# Mutating a nanobody against a Synechococcus regulator

The target is a heavy metal-responsive transcriptional regulator from an unclassified Synechococcus.

Target sequence: MKIGALAGRSGLPVKTLRYYEDLGLLPAVGRSEGGYRLFGEESLRRLEFIRRLKSLGLTLDDIQECLAVHDAGELPCVDIQRQLQRQIDLVDERLRELRLFRRELQSLLQNWQSDPAPNTAVICPNLNV

Starting nanobody, numbered sequentially rather than by an antibody scheme: QVQLVESGGGLVQPGRSLRLSCAASGYDLSEYITAWYRQAPGKQRELVASISSRGRTNYADSVKGRFTISRDNGKNTVYLQMNSLKPEDTAVYYCNVDDPDYWGQGTQVTVSS

A model of the two together, with the target as the first chain:
Amino acid sequence: MKIGALAGRSGLPVKTLRYYEDLGLLPAVGRSEGGYRLFGEESLRRLEFIRRLKSLGLTLDDIQECLAVHDAGELPCVDIQRQLQRQIDLVDERLRELRLFRRELQSLLQNWQSDPAPNTAVICPNLNV
Amino acid sequence: QVQLVESGGGLVQPGRSLRLSCAASGYDLSEYITAWYRQAPGKQRELVASISSRGRTNYADSVKGRFTISRDNGKNTVYLQMNSLKPEDTAVYYCNVDDPDYWGQGTQVTVSS
């Protein structure tokens, strides 16, 4: 199928498909007599693989490595597992940071005065700024 | 804030060389595919070269043997060495990292007598 039909079936813009082809993530399987790039059912499987891993936070570089393992006739599952664990670790660090920030906000409100004494050196006496 | 800064463009005579640089803030370029694209007046943007995190390179047929993409992880910079420049290489050159929707401002390369 031509790239326009592939875009229609994958739900991805033509520019995105060209970009993936440029980077070697989406090889054409041949060319038509008019010189147009042709794609097949394997192309759709690769695009679903790319879409899924991107939704899990993997970069195109990570996905390229996974597809290289697949193209060598091997399963990329160990590599994906490692990348998913990295995503979990990043999420856990974000959660820790958000919990600390939430505690900071609560601490500021602990002794908040709704009618504080004016201080011309600051805009908000409760924040001392 | 993430920014890509291309530099090293200019006006050069045919047969001369230029080296383009792509520096990033907020990215570690060693973890991403970095690519050089170019766009000549009235033409579509086209891939020139790419380099992966593992150093795998890819080149457009029109530049093979003349251009070399490389990365210096210590400087967080990707380079495009352009040798034997031709008038056909005249374009705005863009650095791109992992996203078809995010492009730098580009650097102009003009090859002319």

All structures and outcomes here are computed predictions, not laboratory measurements.

## 1. Y32R

The starting nanobody is our first template. Its Tyr32, in CDR1, rests against target Thr59 and becomes arginine. Computed binding goes up, and this variant becomes the template.

Arg32 also rests on Thr59, so that contact does not explain the gain. A positive charge may suit the neighborhood of target Asp61.

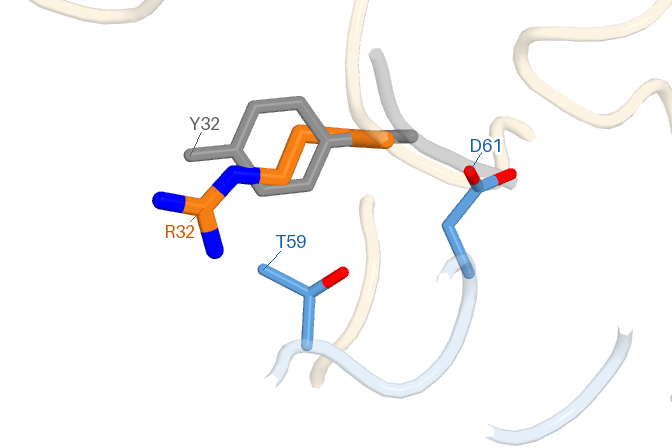
Y32R beside target Thr59 and Asp61, with the old side chain gray, the new one orange and target residues blue. Each close-up shows one of several predicted models, with close polar atoms joined by dashes; the description keeps to bonds found in a majority of the models.

## 2. S52T

Ser52, in CDR2, grazes target Asp61 and Gln64. With threonine in its place, predicted affinity is essentially unchanged, and the template stays.

Thr52 makes the same faint contacts, suggesting that its extra methyl group fits but adds little.

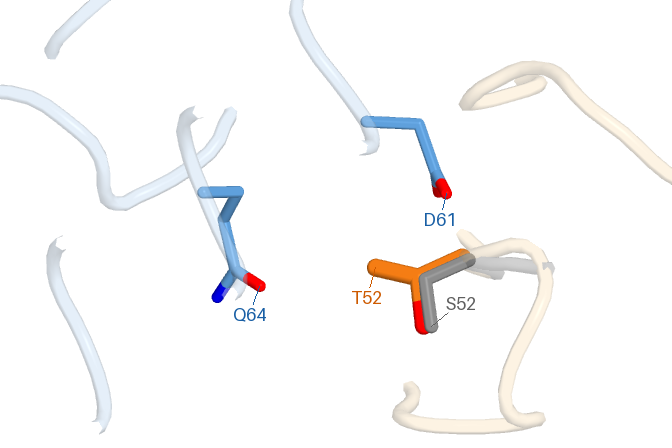
S52T near target Asp61 and Gln64.

## 3. S52E and D98Y

Ser52 becomes glutamate, and CDR3 Asp98 becomes tyrosine. Asp98 hydrogen-bonds through its backbone to target Tyr19, and both touches target Leu60 and bonds to its backbone. The predicted loss is large, and neither mutation is kept.

The variant cannot be placed reliably on the target. Tyrosine may disrupt the Asp98 bonds, or glutamate may repel target Asp61; the pair does not tell us which.

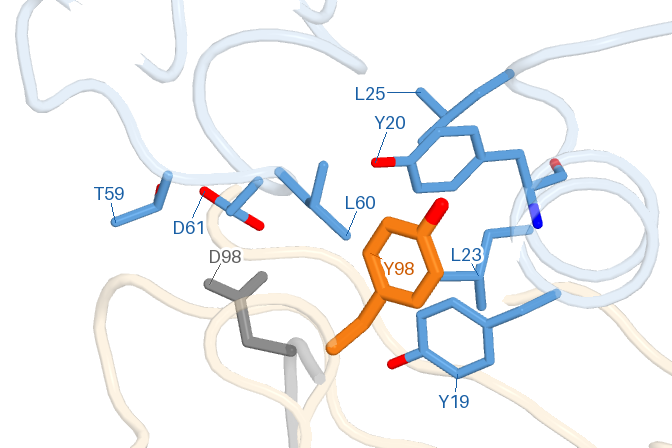
D98Y, overlaid on the template's pose, among target Tyr19, Leu23, Leu60 and Asp61.

## 4. I33Y and S50N

CDR1 Ile33, nestled among target Leu23, Leu60, Asp61 and Gln64, becomes tyrosine. CDR2 Ser50, which just reaches Leu23, becomes asparagine. Predicted binding is much weaker, so the template stands.

No dependable binding arrangement emerges. An aromatic ring may be too bulky for the isoleucine's niche, although Asn50 could also contribute.

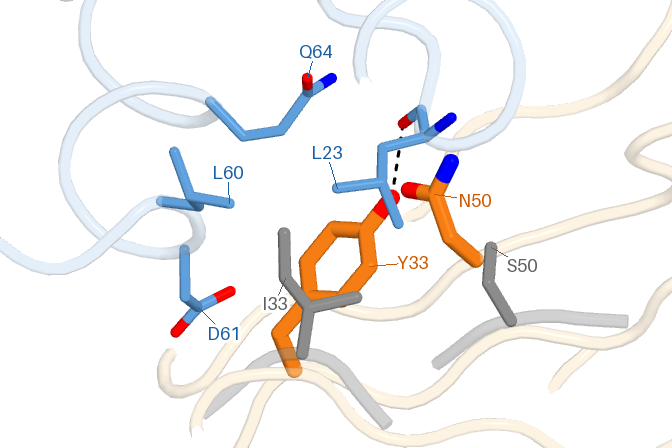
I33Y and S50N with target Leu23, Leu60, Asp61 and Gln64.

## 5. E31G and G55L

CDR1 Glu31, salt-bridged to target Arg86 in the template, becomes glycine. CDR2 Gly55, which has no persistent target contact, becomes leucine. The predicted effect is positive, and both mutations enter the template.

Gly31 only brushes target Thr59 and Asp61, and Leu55 finds no stable partner, so the contacts leave the gain unexplained. Removing a negative charge near Asp61 might outweigh the lost bridge, but either mutation could be responsible.

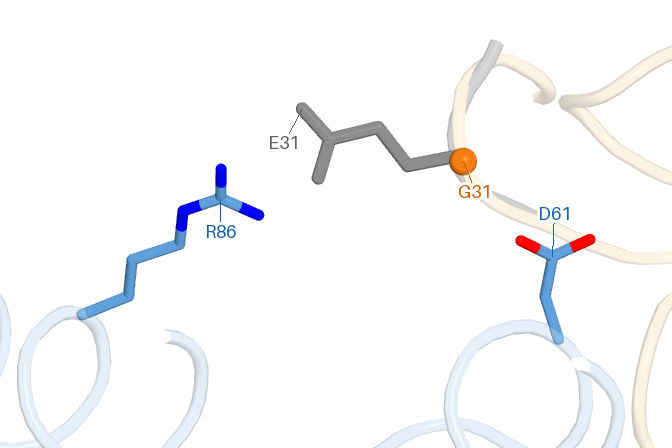
E31G with target Asp61 and Arg86.

## 6. S53N and N96M

CDR2 Ser53, whose backbone and side chain both hydrogen-bond to target Asp61, becomes asparagine. CDR3 Asn96, which lies against target Tyr19 and hydrogen-bonds to it, becomes methionine. Computed binding goes down sharply, and the pair is dropped.

The variant's position on the target is uncertain. Both original residues are small and polar, and longer replacements plausibly spoil the bonding geometry at one site or both.

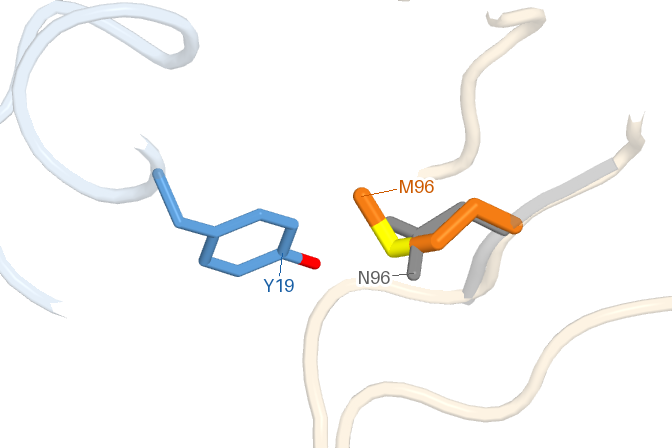
N96M, overlaid on the template's pose, beside target Tyr19.

## 7. G31Q and S52K

Gly31, lightly touching target Thr59 and Asp61, becomes glutamine, while Ser52, lightly touching Asp61 and Gln64, becomes lysine. Predicted affinity is lower, and the template is retained.

Gln31 remains peripheral. Lys52 leans on target Gln64, while binder Ile33 loses its contact with that residue and binder Arg56 loses a salt bridge to target Glu65. The long lysine may displace useful neighbors, though its effect is not isolated.

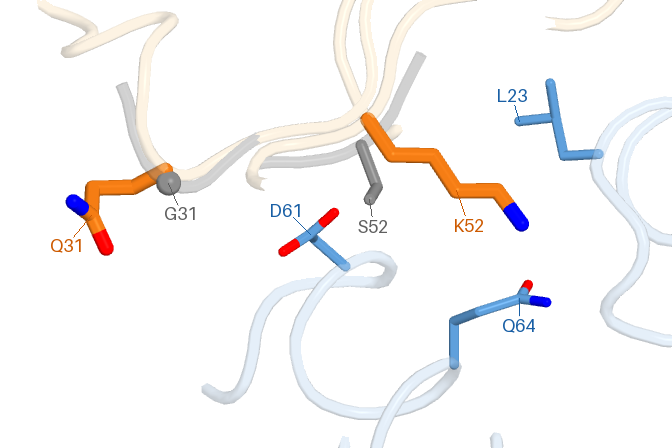
S52K and G31Q with target Leu23, Asp61 and Gln64.

## 8. R32Y and N96F

Arg32, now only skimming target Thr59 and Asp61, reverts to tyrosine. Asn96, hydrogen-bonded to target Tyr19, becomes phenylalanine. The result is a large predicted loss, and neither is adopted.

Tyr32 rests on Thr59 again, and Phe96 touches Tyr19 without the hydrogen bond. Binder Asp98 loses its bond to target Leu60, and binder Asp99 and Pro100 lose their Tyr19 contacts. New contacts elsewhere, including a bond from binder Ser52 to target Gln64, do not compensate. The ring probably distorts CDR3, and undoing Y32R may add to the cost.

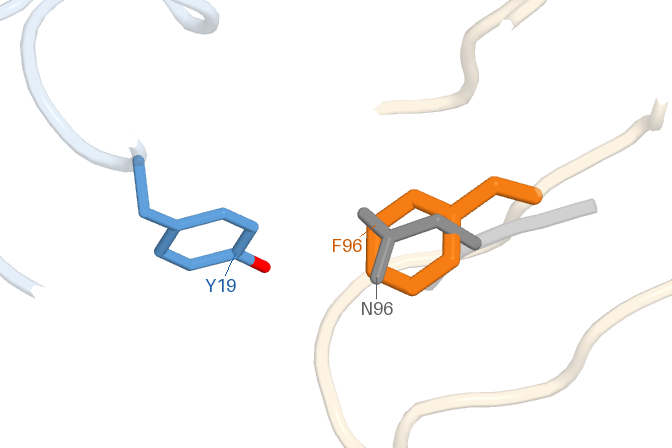
N96F beside target Tyr19.

## 9. D98F

Asp98, which in this template bonds to target Tyr19 and the backbones of Leu60 and Asp61, becomes phenylalanine. Predicted binding is far weaker, so aspartate stays.

Phe98 lies against target Tyr19 and Leu23, but binder Asp99 and Pro100 lose their hold on Tyr19, and binder Arg54 shifts its salt bridge from target Glu65 to Asp62. A carboxylate can accept hydrogen bonds from backbone amides, and hydrophobic contact appears to be a poor substitute here.

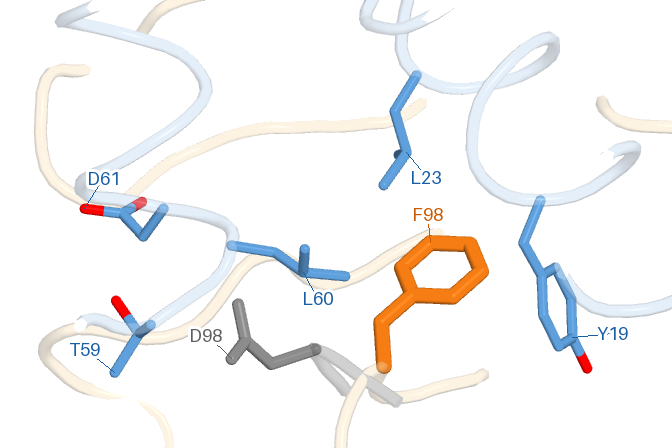
D98F among target Tyr19, Leu23, Thr59, Leu60 and Asp61.

## 10. I33T

Ile33, in contact with target Leu23, Leu60, Asp61 and Gln64, becomes threonine. The predicted effect is strongly negative, and the template keeps isoleucine.

There is no trustworthy placement from which to read contacts. Threonine is branched like isoleucine but smaller and polar, so it likely covers the two leucines poorly. Together with variant 4, this suggests that both shape and hydrophobicity matter.

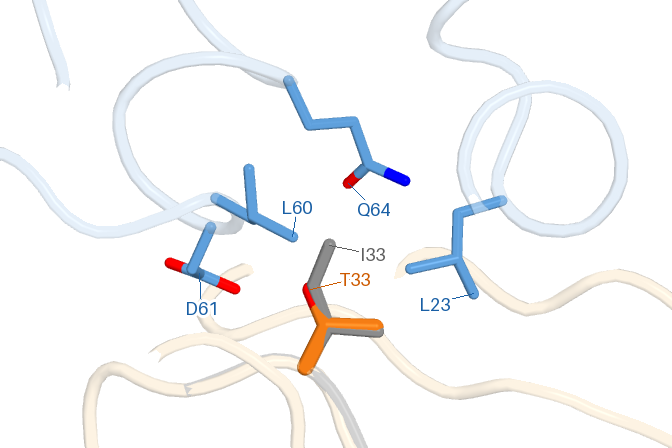
I33T, overlaid on the template's pose, with target Leu23, Leu60, Asp61 and Gln64.

## 11. G31H and N58R

Gly31, at the fringe of target Thr59 and Asp61, becomes histidine. CDR2 Asn58, hydrogen-bonded to the backbone of target Asp22, becomes arginine. Predicted affinity is higher, and the template takes both mutations.

His31 bonds through its backbone to Thr59. Arg58 preserves the Asp22 bond and also lies along target Leu23 and Gly24, probably because its long chain offers more surface while still donating a hydrogen bond. Either site, or both, may supply the gain.

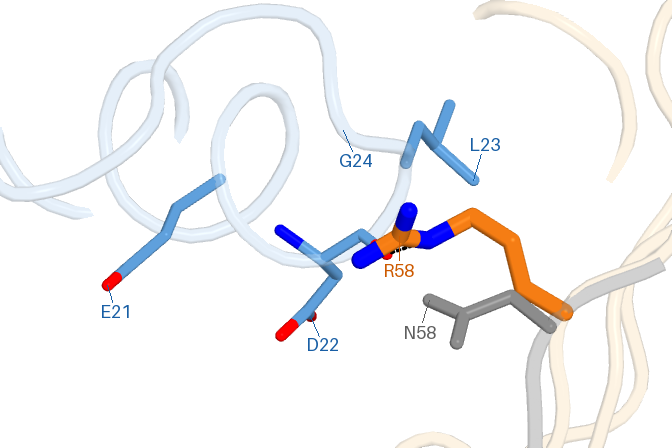
N58R beside target Glu21, Asp22, Leu23 and Gly24.

## 12. S52P and N96D

Ser52, in faint contact with target Asp61 and Gln64, becomes proline, and Asn96, bonded to target Tyr19, becomes aspartate. Computed binding goes down, leaving the template as it is.

Both new residues keep the old contacts, but their neighbors change. Binder Leu55 meets target Gln64 and Glu65, binder Arg56 loses its Glu65 bridge, and binder Asp98 lets go of target Leu60. A disturbance in either loop could account for the loss.

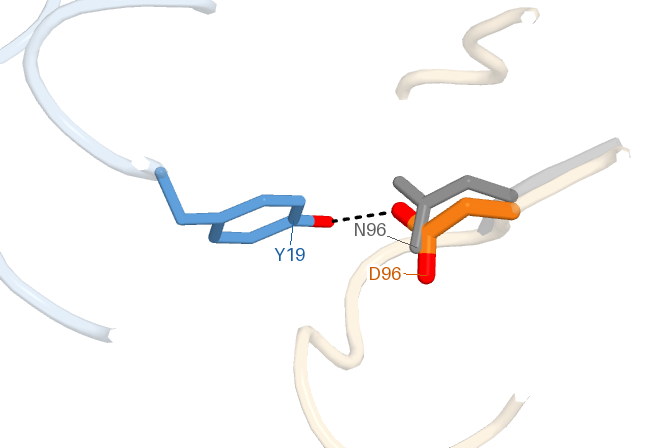
N96D beside target Tyr19.

## 13. S52P

Now proline alone replaces Ser52, beside target Asp61 and Gln64. Predicted binding is about the same, and the template keeps serine.

Pro52 remains a marginal contact. Binder Leu55 again meets target Gln64 and Glu65 as binder Arg56 loses its bridge, an exchange that may roughly balance. This points to N96D as the costly half of variant 12.

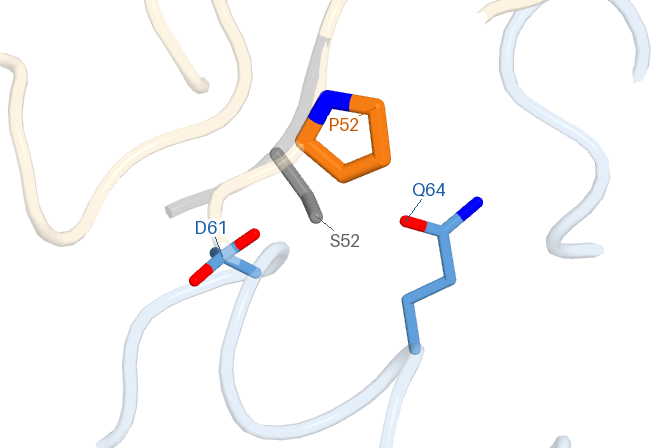
S52P near target Asp61 and Gln64.

## 14. S53T and R56K

In CDR2, Ser53, hydrogen-bonded to target Asp61, becomes threonine, and Arg56, bridged to target Glu65, becomes lysine. Predicted affinity is much lower, and both mutations are discarded.

Thr53 retains the bonds, but Lys56 has no lasting target contact, and binder Asp98 loses its bond to the Asp61 backbone. Variant 13 gives up the Glu65 bridge at no net cost, so that loss may not be the whole explanation. Here no new contacts offset it, and threonine's methyl group may also crowd Asp61.

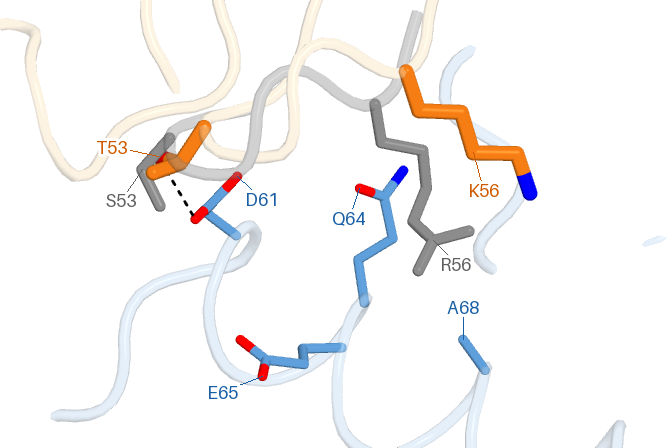
S53T and R56K with target Asp61, Gln64, Glu65 and Ala68.

## 15. N96D

Asn96, which touches and hydrogen-bonds to target Tyr19, becomes aspartate with no other mutation. The outcome is a predicted loss, so asparagine remains.

Asp96 holds on to Tyr19, yet binder Asp98 loses its contacts with target Leu60 and Asp61. The two nearby carboxylates in CDR3 probably repel each other. A mutation can thus preserve its own contacts while undoing a neighbor's.

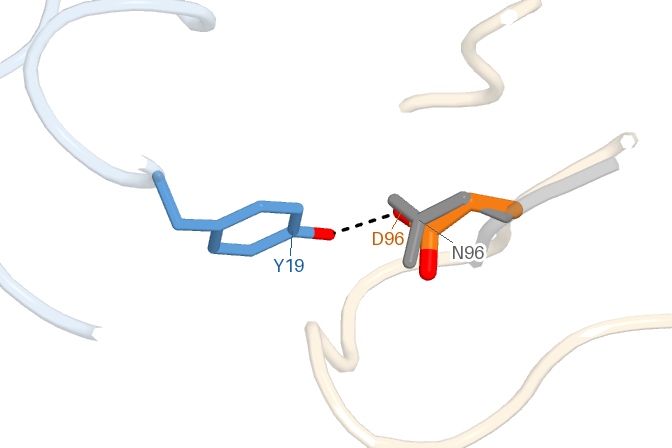
N96D next to target Tyr19.

## 16. H31G and N96D

His31, whose backbone bonds to target Thr59, returns to glycine, while Asn96, on target Tyr19, again becomes aspartate. Predicted binding is weaker, and the template is unchanged.

Gly31 lacks the Thr59 bond. Asp96 keeps Tyr19, but binder Asp98 sheds the same contacts as in variant 15. N96D could explain the result by itself, so we learn little about the value of histidine.

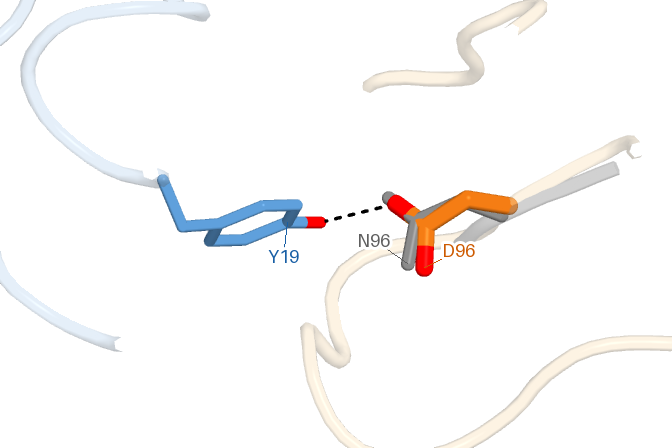
N96D with target Tyr19.

## 17. R58H

Arg58, which bonds to the backbone of target Asp22 and covers Leu23 and Gly24, becomes histidine. The predicted effect is negative, and arginine is kept.

His58 only brushes target Leu23 and Gln64, and the Asp22 bond disappears. Since the shorter asparagine also makes that bond, the likely problem is the geometry of the rigid ring rather than length alone.

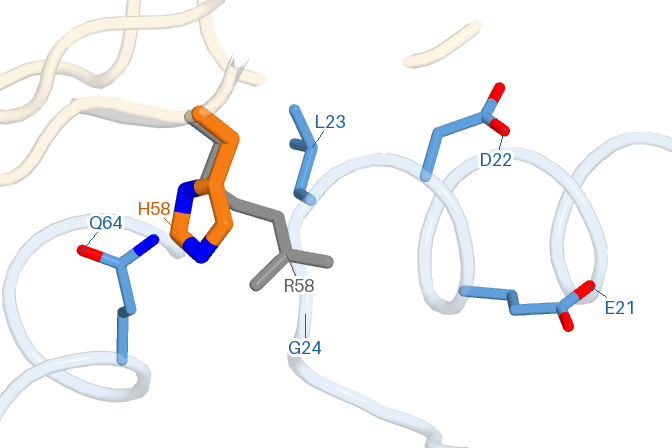
R58H with target Glu21, Asp22, Leu23, Gly24 and Gln64.

## The final design and what the target asks of a binder

The best design is variant 11, which differs from the start by E31H, Y32R, G55L and N58R. Its predicted binding is far stronger than the starting nanobody's, and its interface is modelled with moderate confidence.

Final sequence: QVQLVESGGGLVQPGRSLRLSCAASGYDLSHRITAWYRQAPGKQRELVASISSRLRTRYADSVKGRFTISRDNGKNTVYLQMNSLKPEDTAVYYCNVDDPDYWGQGTQVTVSS

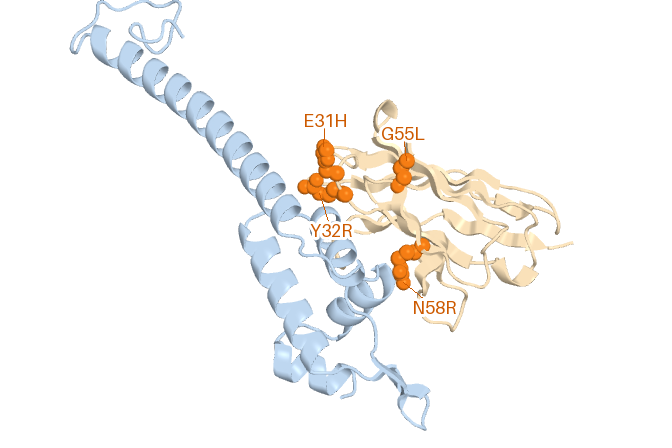
The final complex, with the target pale blue, the binder pale orange and side chains that differ from the start as orange spheres.

The predictions favor preserving the center of the interface. Binder position 33 is best served by a branched hydrophobic side chain against target Leu23 and Leu60. In CDR3, the favored pairing is a neutral amide at 96 for target Tyr19 and aspartate at 98 for the backbone of target Leu60 and Asp61. Binder Tyr37, Leu47, Asp99, Pro100 and Asp101 add contacts around target Lys15, Tyr19 and Asp22, though no variant mutates them.

In CDR2, the predictions favor a small hydroxyl side chain, serine, at 53 for target Asp61 and arginine at 56 for target Glu65, although both are changed only in paired mutations. Arginine at 58 suits target Asp22 through Gly24. The predicted gains come from variants that alter 31, 32, 55 and 58, with only Y32R isolated as a gain. Position 52 tolerates threonine or proline without benefit.

The predictions argue against threonine at 33, a negative charge at 96, an aromatic ring at 98 and histidine at 58. With less certainty, because the mutations come in pairs, they also disfavor bulkier residues at 33 or 96 and long charged side chains at 52.